The target is inclusion body clearance protein iml2 from Pseudocercospora, possibly a single domain of it.

Target sequence: MMSLAEDLTPRYFQNRTLSDLDAHAKIKHAVYQIDYAQKCFAAGDFTSCKGACEEIVSLPEEGRSKAIRAKAYMLLARAEVEGVWWQRSSNAQHALECWDLVIERDSSAHSRFPIDQALKYRIEAEKMYKEAQRAGVDIAAACAERSRFFQATSSQGLKNKTSATLL

Starting nanobody, numbered sequentially: QVQLVESGGGLVQPGGRLRLSCAASGFTSSIKYMQWYRQSPGTERELVAAILIKSGISDYGDSVKGRFTISRDNAKTTVYLEMNSLKPEDTATYYCSAYAKRETYWGRGTQVTVSS

Computed backbone of the complex, before any changes:
């Protein structure tokens, strides 16, 4: 585990935007940011975690950054970080796509990410996707119950008013 | 003609054992991983187990950990699911899937029924 990205990243940020950095510097920045995001999550600072992850996924894809993006999307799929179920579902799906690309490239390039761990993370990302989808189903069911009750009550009131207008 | 053919399903009593097989054929690209899913009527498909074909590294869904084991043959064309300590809630259609060259392929499924 190298901390070289941490030594370079602060100096570059003071004088340049992220879009100005070369590909090597962008990868080092992403490494620093995912580590920061994970620490924020562990500390319960979900606002800072979310911000760091959103920055990571907003950057153009660079070389071997798929695993870092996948990890950021997985944090963004956590209910503690993202309260909106369809956003969690979308983030988990992006994580799944990234992990599949990490696994795919193992046979065509000399991958630096442990492919055995990529499978474990992919399984967890699929679990997050299912959990977000389940939350959406529960919310939709609750909304449908309220709508049926409201419509039934409103229809009963309208019938009474219609009957009262007989001349 | 890519094919995934599941076999080994059947009726078994609670506490029983079954071994499912999934034979892969017709793939022109290397299969990266294979999975077992299950689905009961009225529910979504649930991940049961997954295995990296090259390394043999595997993992499991929470509901089956410690009871089920996924493995592959030496030729890496067939995966197995050893199911032990079966419960009525394991009753489902079990599907095999394979991931190769950015595509996921599905078998037709095999029925497992756990009932006394």
């Amino acid at each position: 585990m190298m901390s070289l990205a941490e030594d370079l990243t602060p100096r570059y940020f003071q004088n340049r935007t992220l879009s100005d950095l070369d590909a090597h510097a962008k990868i080092k920045h992403a490494v620093y940011q995912i580590d920061y995001a994970q620490k924020c999550f562990a500390a319960g600072d979900f606002t800072s975690c979310k911000g760091a992850c959103e920055e990571i996924v907003s950057l153009p894809e660079e070389g071997r950054s798929k695993a870092i993006r996948a990890k950021a999307y997985m944090l963004l799929a956590r209910a503690e970080v993202e309260g909106v179920w369809w956003q969690r579902s979308s983030n988990a799906q992006h994580a799944l796509e990234c992990w599949d690309l990490v696994i795919e490239r193992d046979s065509s390039a000399h991958s630096r990410f442990p492919i055995d761990q990529a499978l474990k993370y992919r399984i967890e990302a699929e679990k997050m996707y299912k959990e977000a989808q389940r939350a959406g189903v529960d919310i939709a069911a609750a909304c449908a119950e309220r709508s049926r009750f409201f419509q039934a009550t409103s229809s009963q009131g309208l019938k009474n008013k219609t009957s009262a207008t007989l001349l | 003609q890519v094919q995934l053919v599941e076999s080994g399903g059947g009726l078994v009593q609670p506490g029983g054992r079954l071994r499912l097989s999934c034979a892969a054929s017709g793939f022109t690209s290397s299969i990266k991983y294979m999975q077992w899913y299950r689905q009961s009527p009225g529910t979504e498909r649930e991940l049961v187990a997954a295995i990296l074909i090259k390394s043999g590294i595997s993992d499991y869904g929470d509901s089956v950990k410690g009871r089920f084991t996924i493995s592959r043959d030496n030729a890496k064309t067939t995966v197995y699911l050893e199911m032990n300590s079966l419960k009525p809630e394991d009753t489902a259609t079990y599907y095999c899937s394979a991931y190769a060259k950015r595509e996921t392929y599905w078998g037709r499924g095999t029925q497992v029924t756990v009932s006394s």

None of these binders has been made or tested, so every structure and binding effect is a prediction.

## Trial 1: Ser55His

The binder's Ser55, in CDR2, has no steady contact with the target. Does Ser55His tighten or loosen predicted binding?

Result: It tightens it, and this design becomes the reference, the best so far. His55 hydrogen-bonds to target Asp106 and packs against Ile115, probably spanning a gap that serine cannot.

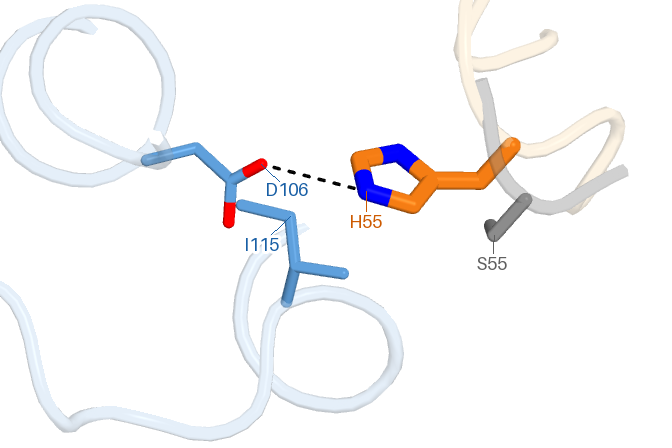
Ser55His beside target Asp106 and Ile115, with the old side chain gray, the new one orange and target residues blue. Each close-up shows one of several predicted models, with close polar atoms joined by dashes; only those that persist from model to model count as bonds in the text.

## Trial 2: Leu52Tyr + Tyr99Leu

Leu52 in CDR2 nestles against target Ile103, Ile115 and Leu119, while Tyr99 in CDR3 rests on target Asp100. Any benefit from Leu52Tyr + Tyr99Leu?

Result: None. The pair is a large predicted liability, leaving no reliable binding pose. Tyrosine may crowd leucine's hydrophobic niche, but either edit could be responsible.

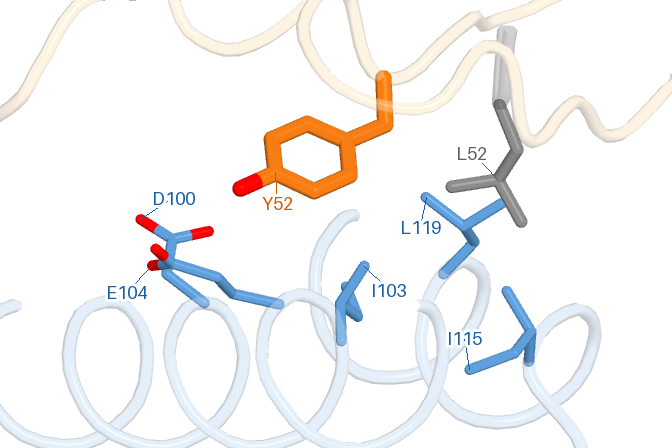
Leu52Tyr near target Ile103, Ile115 and Leu119.

## Trial 3: Tyr33Gln

Tyr33 in CDR1 hydrogen-bonds to target Asp100 and Arg122, and packs against both and Ile103. Gain, loss or no change from Tyr33Gln?

Result: A large predicted loss, with no convincing pose. Glutamine can form hydrogen bonds but probably lacks tyrosine's reach and broad packing surface.

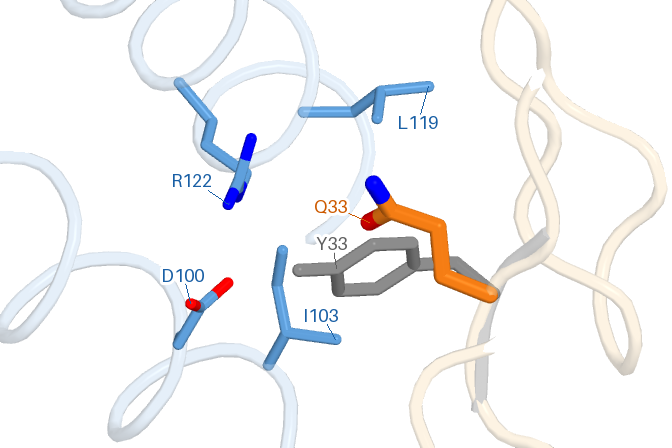
Tyr33Gln overlaid on the reference pose, with target Asp100, Ile103 and Arg122.

## Trial 4: Arg102Phe

Arg102 in CDR3 only grazes target Leu101 and Glu104. Does Arg102Phe compromise binding?

Result: Yes, predicted binding suffers badly and the pose becomes uncertain. Such light contacts don't explain this, though a positive charge may suit the acidic surroundings.

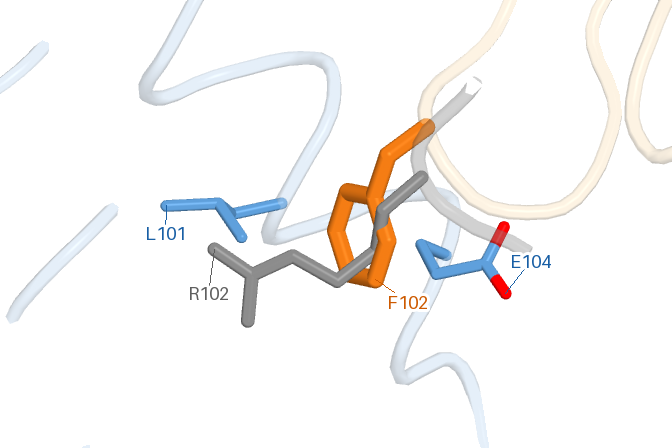
Arg102Phe near target Leu101 and Glu104.

## Trial 5: Tyr99Lys

Tyr99 lies against target Asp100. With Tyr99Lys, is binding tightened or loosened?

Result: Loosened, the prediction says. Lys99 forms a salt bridge with Asp100 but comes close to the target's positive Arg122, and binder Leu52 loses its packing on target Ile103. Repulsion and the missing ring may outweigh the new bridge.

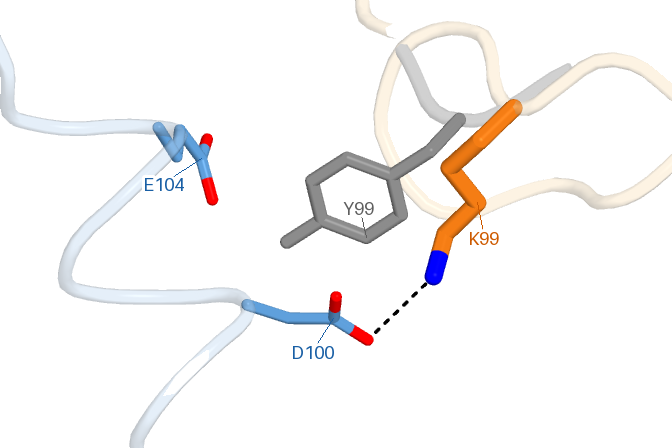
Tyr99Lys beside target Asp100 and Glu104.

## Trial 6: Tyr33Ile + Arg102Glu

Tyr33 bonds to target Asp100 and Arg122, and Arg102 brushes target Leu101 and Glu104. Does Tyr33Ile + Arg102Glu bring any benefit?

Result: No, it is a severe predicted liability, without a trustworthy pose. Both edits are suspects: isoleucine cannot make tyrosine's hydrogen bonds, and glutamate may repel Glu104.

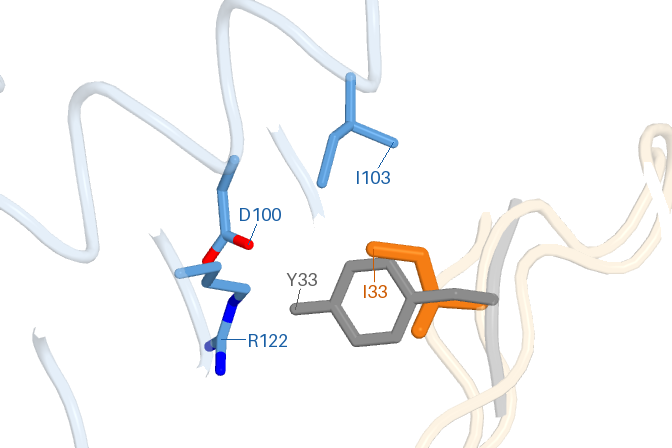
Tyr33Ile overlaid on the reference pose, with target Asp100, Ile103 and Arg122.

## Trial 7: Tyr33Gly

Tyr33 touches target Asp100, Ile103 and Arg122. Is Tyr33Gly a gain, a loss or neither?

Result: A large predicted loss, and the binder's placement is unclear. Removing the side chain presumably leaves a hole where it packed and bonded.

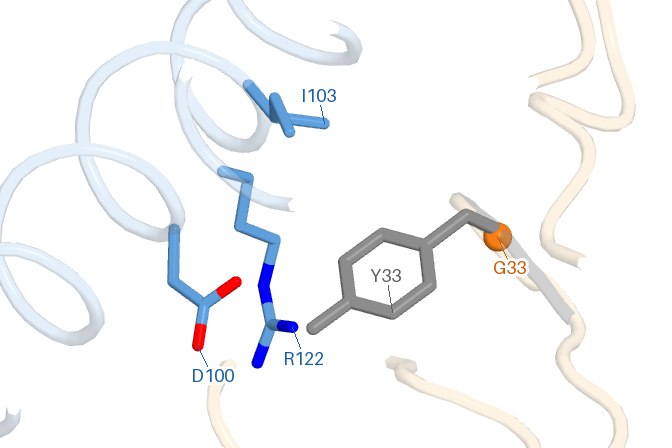
Tyr33Gly overlaid on the reference pose, with target Asp100, Ile103 and Arg122.

## Trial 8: Asp59Ser + Tyr99Lys

Asp59 in CDR2 sits against target Leu119 and Ile123, and Tyr99 against target Asp100. Is binding compromised by Asp59Ser + Tyr99Lys?

Result: Yes, heavily in the prediction, which yields no dependable pose. Tyr99Lys alone does less damage, so serine seems to add harm, perhaps by covering less hydrophobic surface.

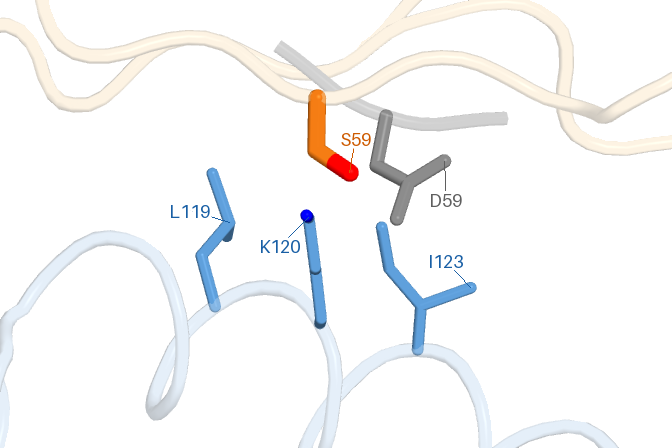
Asp59Ser near target Leu119, Lys120 and Ile123.

## Trial 9: Ser58Arg + Asp59Phe

In CDR2, Ser58 skims target Leu119, while Asp59 meets both Leu119 and Ile123. Does Ser58Arg + Asp59Phe tighten or loosen binding?

Result: Predicted binding tightens, making this the new reference. Phe59 spreads across target Asp116, Leu119, Lys120 and Ile123, while Arg58 makes no steady contact. Elsewhere, the backbone of binder Arg45 bonds to target Lys130, and His55 loses its bond to target Asp106. A ring plausibly suits this largely hydrophobic helix face better than a charge, though neither edit is tried alone.

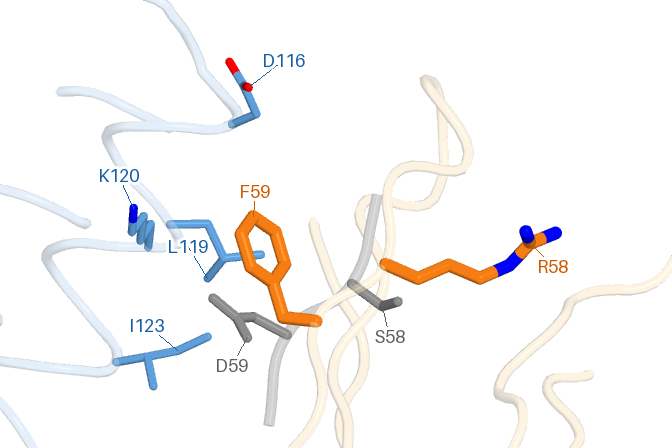
Ser58Arg + Asp59Phe with target Asp116, Leu119, Lys120 and Ile123.

## Trial 10: Tyr33Ala + Phe59Ile

Tyr33 bonds to target Asp100 and Arg122, and both it and Phe59 now press on target Leu119. Any benefit from Tyr33Ala + Phe59Ile?

Result: None. Predicted binding is far weaker, with no credible pose. Two packing rings disappear together, so the blame cannot be divided.

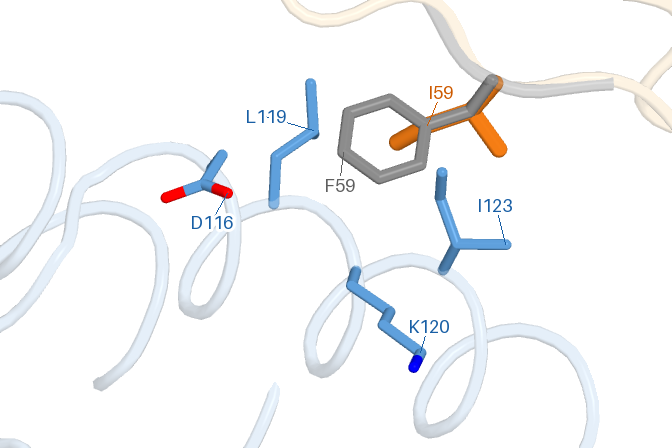
Phe59Ile overlaid on the reference pose, with target Asp116, Leu119, Lys120 and Ile123.

## Trial 11: Ala50Ser

Ala50 in CDR2 makes only glancing contact with target Leu119 and Ile123. Gain, loss or no change from Ala50Ser?

Result: A predicted gain, and the edit joins the reference. Ser50 touches the same residues just as lightly, so the contacts don't explain the improvement.

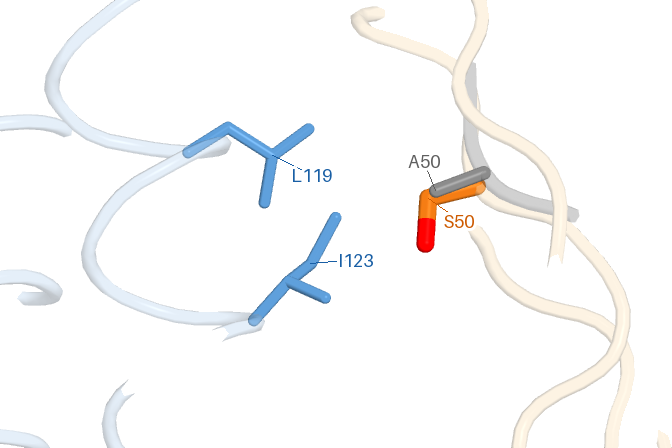
Ala50Ser near target Leu119 and Ile123.

## Trial 12: Phe59Leu

Phe59 packs against target Leu119, Lys120 and Ile123. Does Phe59Leu compromise binding?

Result: Yes, predicted binding weakens. Leu59 keeps those partners, but packing is lost between binder Lys32 and target Ile103, binder Tyr33 and target Leu119, and binder Leu52 and target Asp116. The larger ring may seat the whole nanobody better.

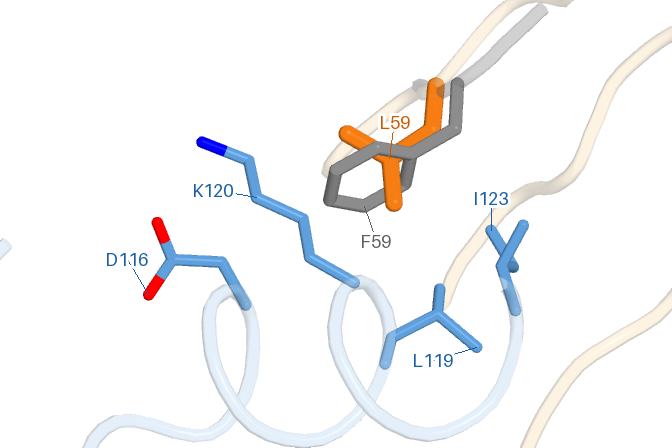
Phe59Leu beside target Asp116, Leu119, Lys120 and Ile123.

## Trial 13: Tyr33His

Tyr33 packs against target Ile103, Leu119 and Arg122, with hydrogen bonds to Asp100 and Arg122. Is binding tighter or looser with Tyr33His?

Result: Much looser in the prediction, with the pose in doubt. Histidine's ring is probably too small and polar to replace tyrosine here.

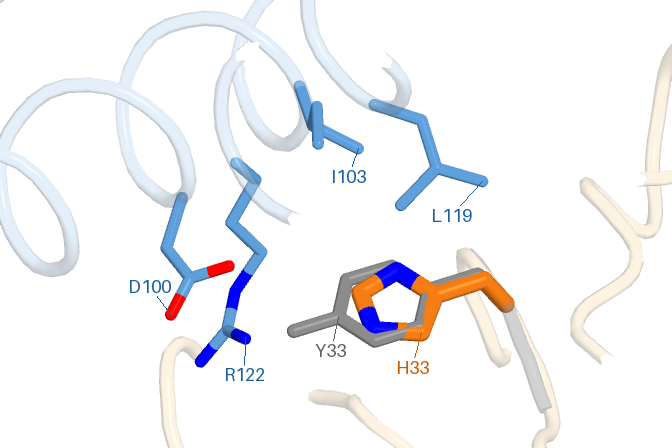
Tyr33His overlaid on the reference pose, with target Asp100, Ile103, Leu119 and Arg122.

## Trial 14: Tyr33Phe + Lys54Glu

Tyr33's hydroxyl bonds to target Asp100 and Arg122, whereas Lys54 in CDR2 has no lasting target contact. Is there a benefit from Tyr33Phe + Lys54Glu?

Result: No, the pair is a predicted liability, though the pose survives. Phe33 keeps the packing on target Ile103, Leu119 and Arg122 but loses the hydrogen bonds, and Glu54 stays out of contact. The missing hydroxyl is a likely cause, but the charge reversal could contribute.

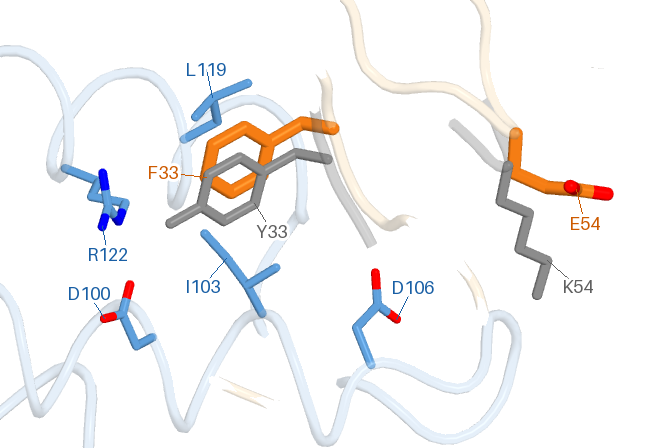
Tyr33Phe + Lys54Glu with target Asp100, Ile103, Asp106, Leu119 and Arg122.

## Trial 15: Ile57Ala

Ile57 in CDR2 leans on target Asp116. Is Ile57Ala a gain, a loss or neither?

Result: A predicted gain, carried into the reference. Ala57 hardly reaches Asp116, and binder His55 now packs against it. Trimming a greasy side chain beside this charge may make room for a more polar partner.

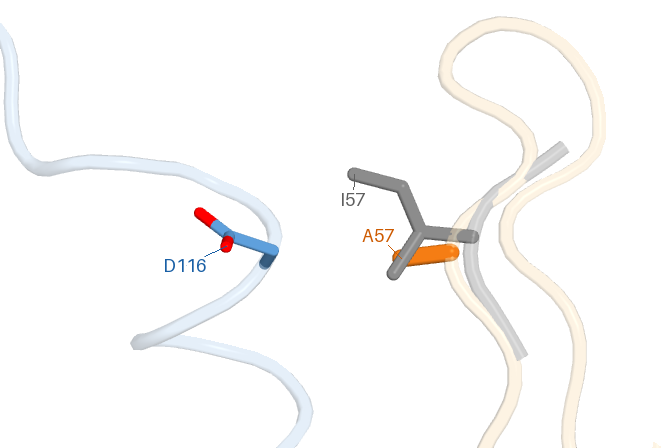
Ile57Ala beside target Asp116.

## Trial 16: Gln35Tyr

Gln35 in CDR1 just brushes target Leu119 and Ile123. Will Gln35Tyr compromise binding?

Result: Yes, predicted binding drops sharply, and no clear pose emerges. There may be no room for a bulky ring against this helix.

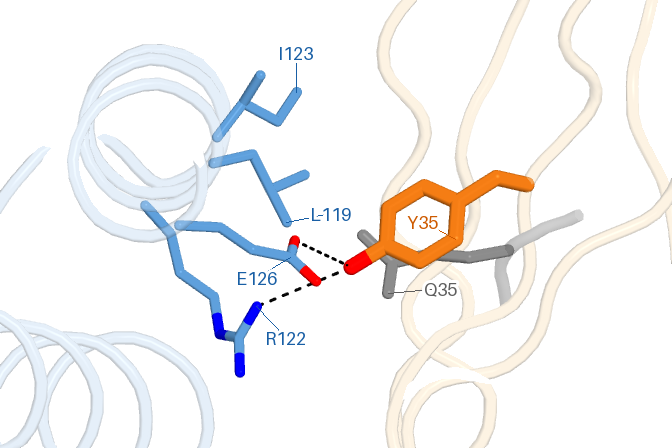
Gln35Tyr near target Leu119, Arg122, Ile123 and Glu126.

## Trial 17: Tyr99Phe

Tyr99 rests on target Asp100 and now hydrogen-bonds to Glu104. Does Tyr99Phe tighten or loosen binding?

Result: Seemingly neither, by the prediction, so the reference keeps tyrosine. Phe99 still packs on Asp100 but loses the hydrogen bond, while binder Arg102 trades its backbone bond to target Glu104 for packing. Here the hydroxyl appears dispensable.

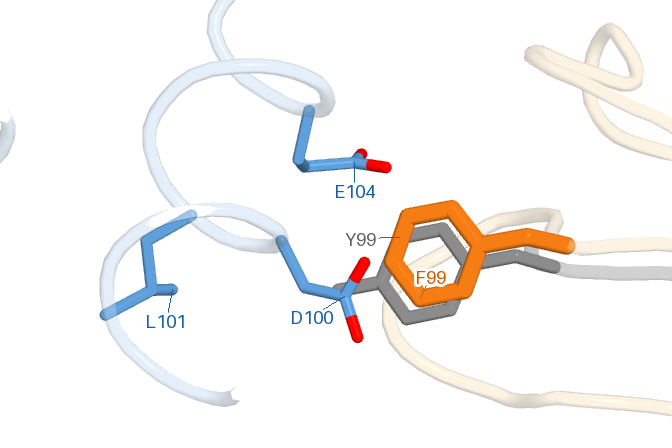
Tyr99Phe beside target Asp100, Leu101 and Glu104.

## What this target wants

The best design comes from trial 15 and carries Ala50Ser + Ser55His + Ile57Ala + Ser58Arg + Asp59Phe. It is predicted to bind far better than the starting nanobody.

Final sequence: QVQLVESGGGLVQPGGRLRLSCAASGFTSSIKYMQWYRQSPGTERELVASILIKHGARFYGDSVKGRFTISRDNAKTTVYLEMNSLKPEDTATYYCSAYAKRETYWGRGTQVTVSS

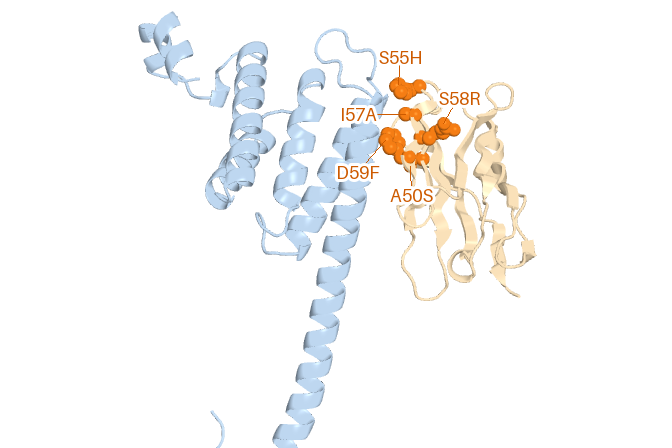
The final complex, with the target pale blue, the binder pale orange and side chains that differ from the start as orange spheres.

The predictions favor aromatic rings at three binder positions. Position 33 wants tyrosine, packing on target Ile103 and Leu119 while bonding to Asp100 and Arg122. Position 59 prefers phenylalanine to leucine over target Leu119 and Ile123. Position 99 accepts tyrosine or phenylalanine against target Asp100.

Around them, the favored binder has Leu52 and His55 against target Ile115 and Asp116, small residues at 50 and 57, and Arg102 beside target Glu104. Its unedited framework adds Tyr37 bonding to target Glu126, Leu47 packing on target Ile123, and Glu44 forming a salt bridge with target Arg134.

The predictions argue against shrinking binder Tyr33, placing lysine at 99 near target Arg122, or adding a bulky ring at 35 or 102, however light the existing contacts look.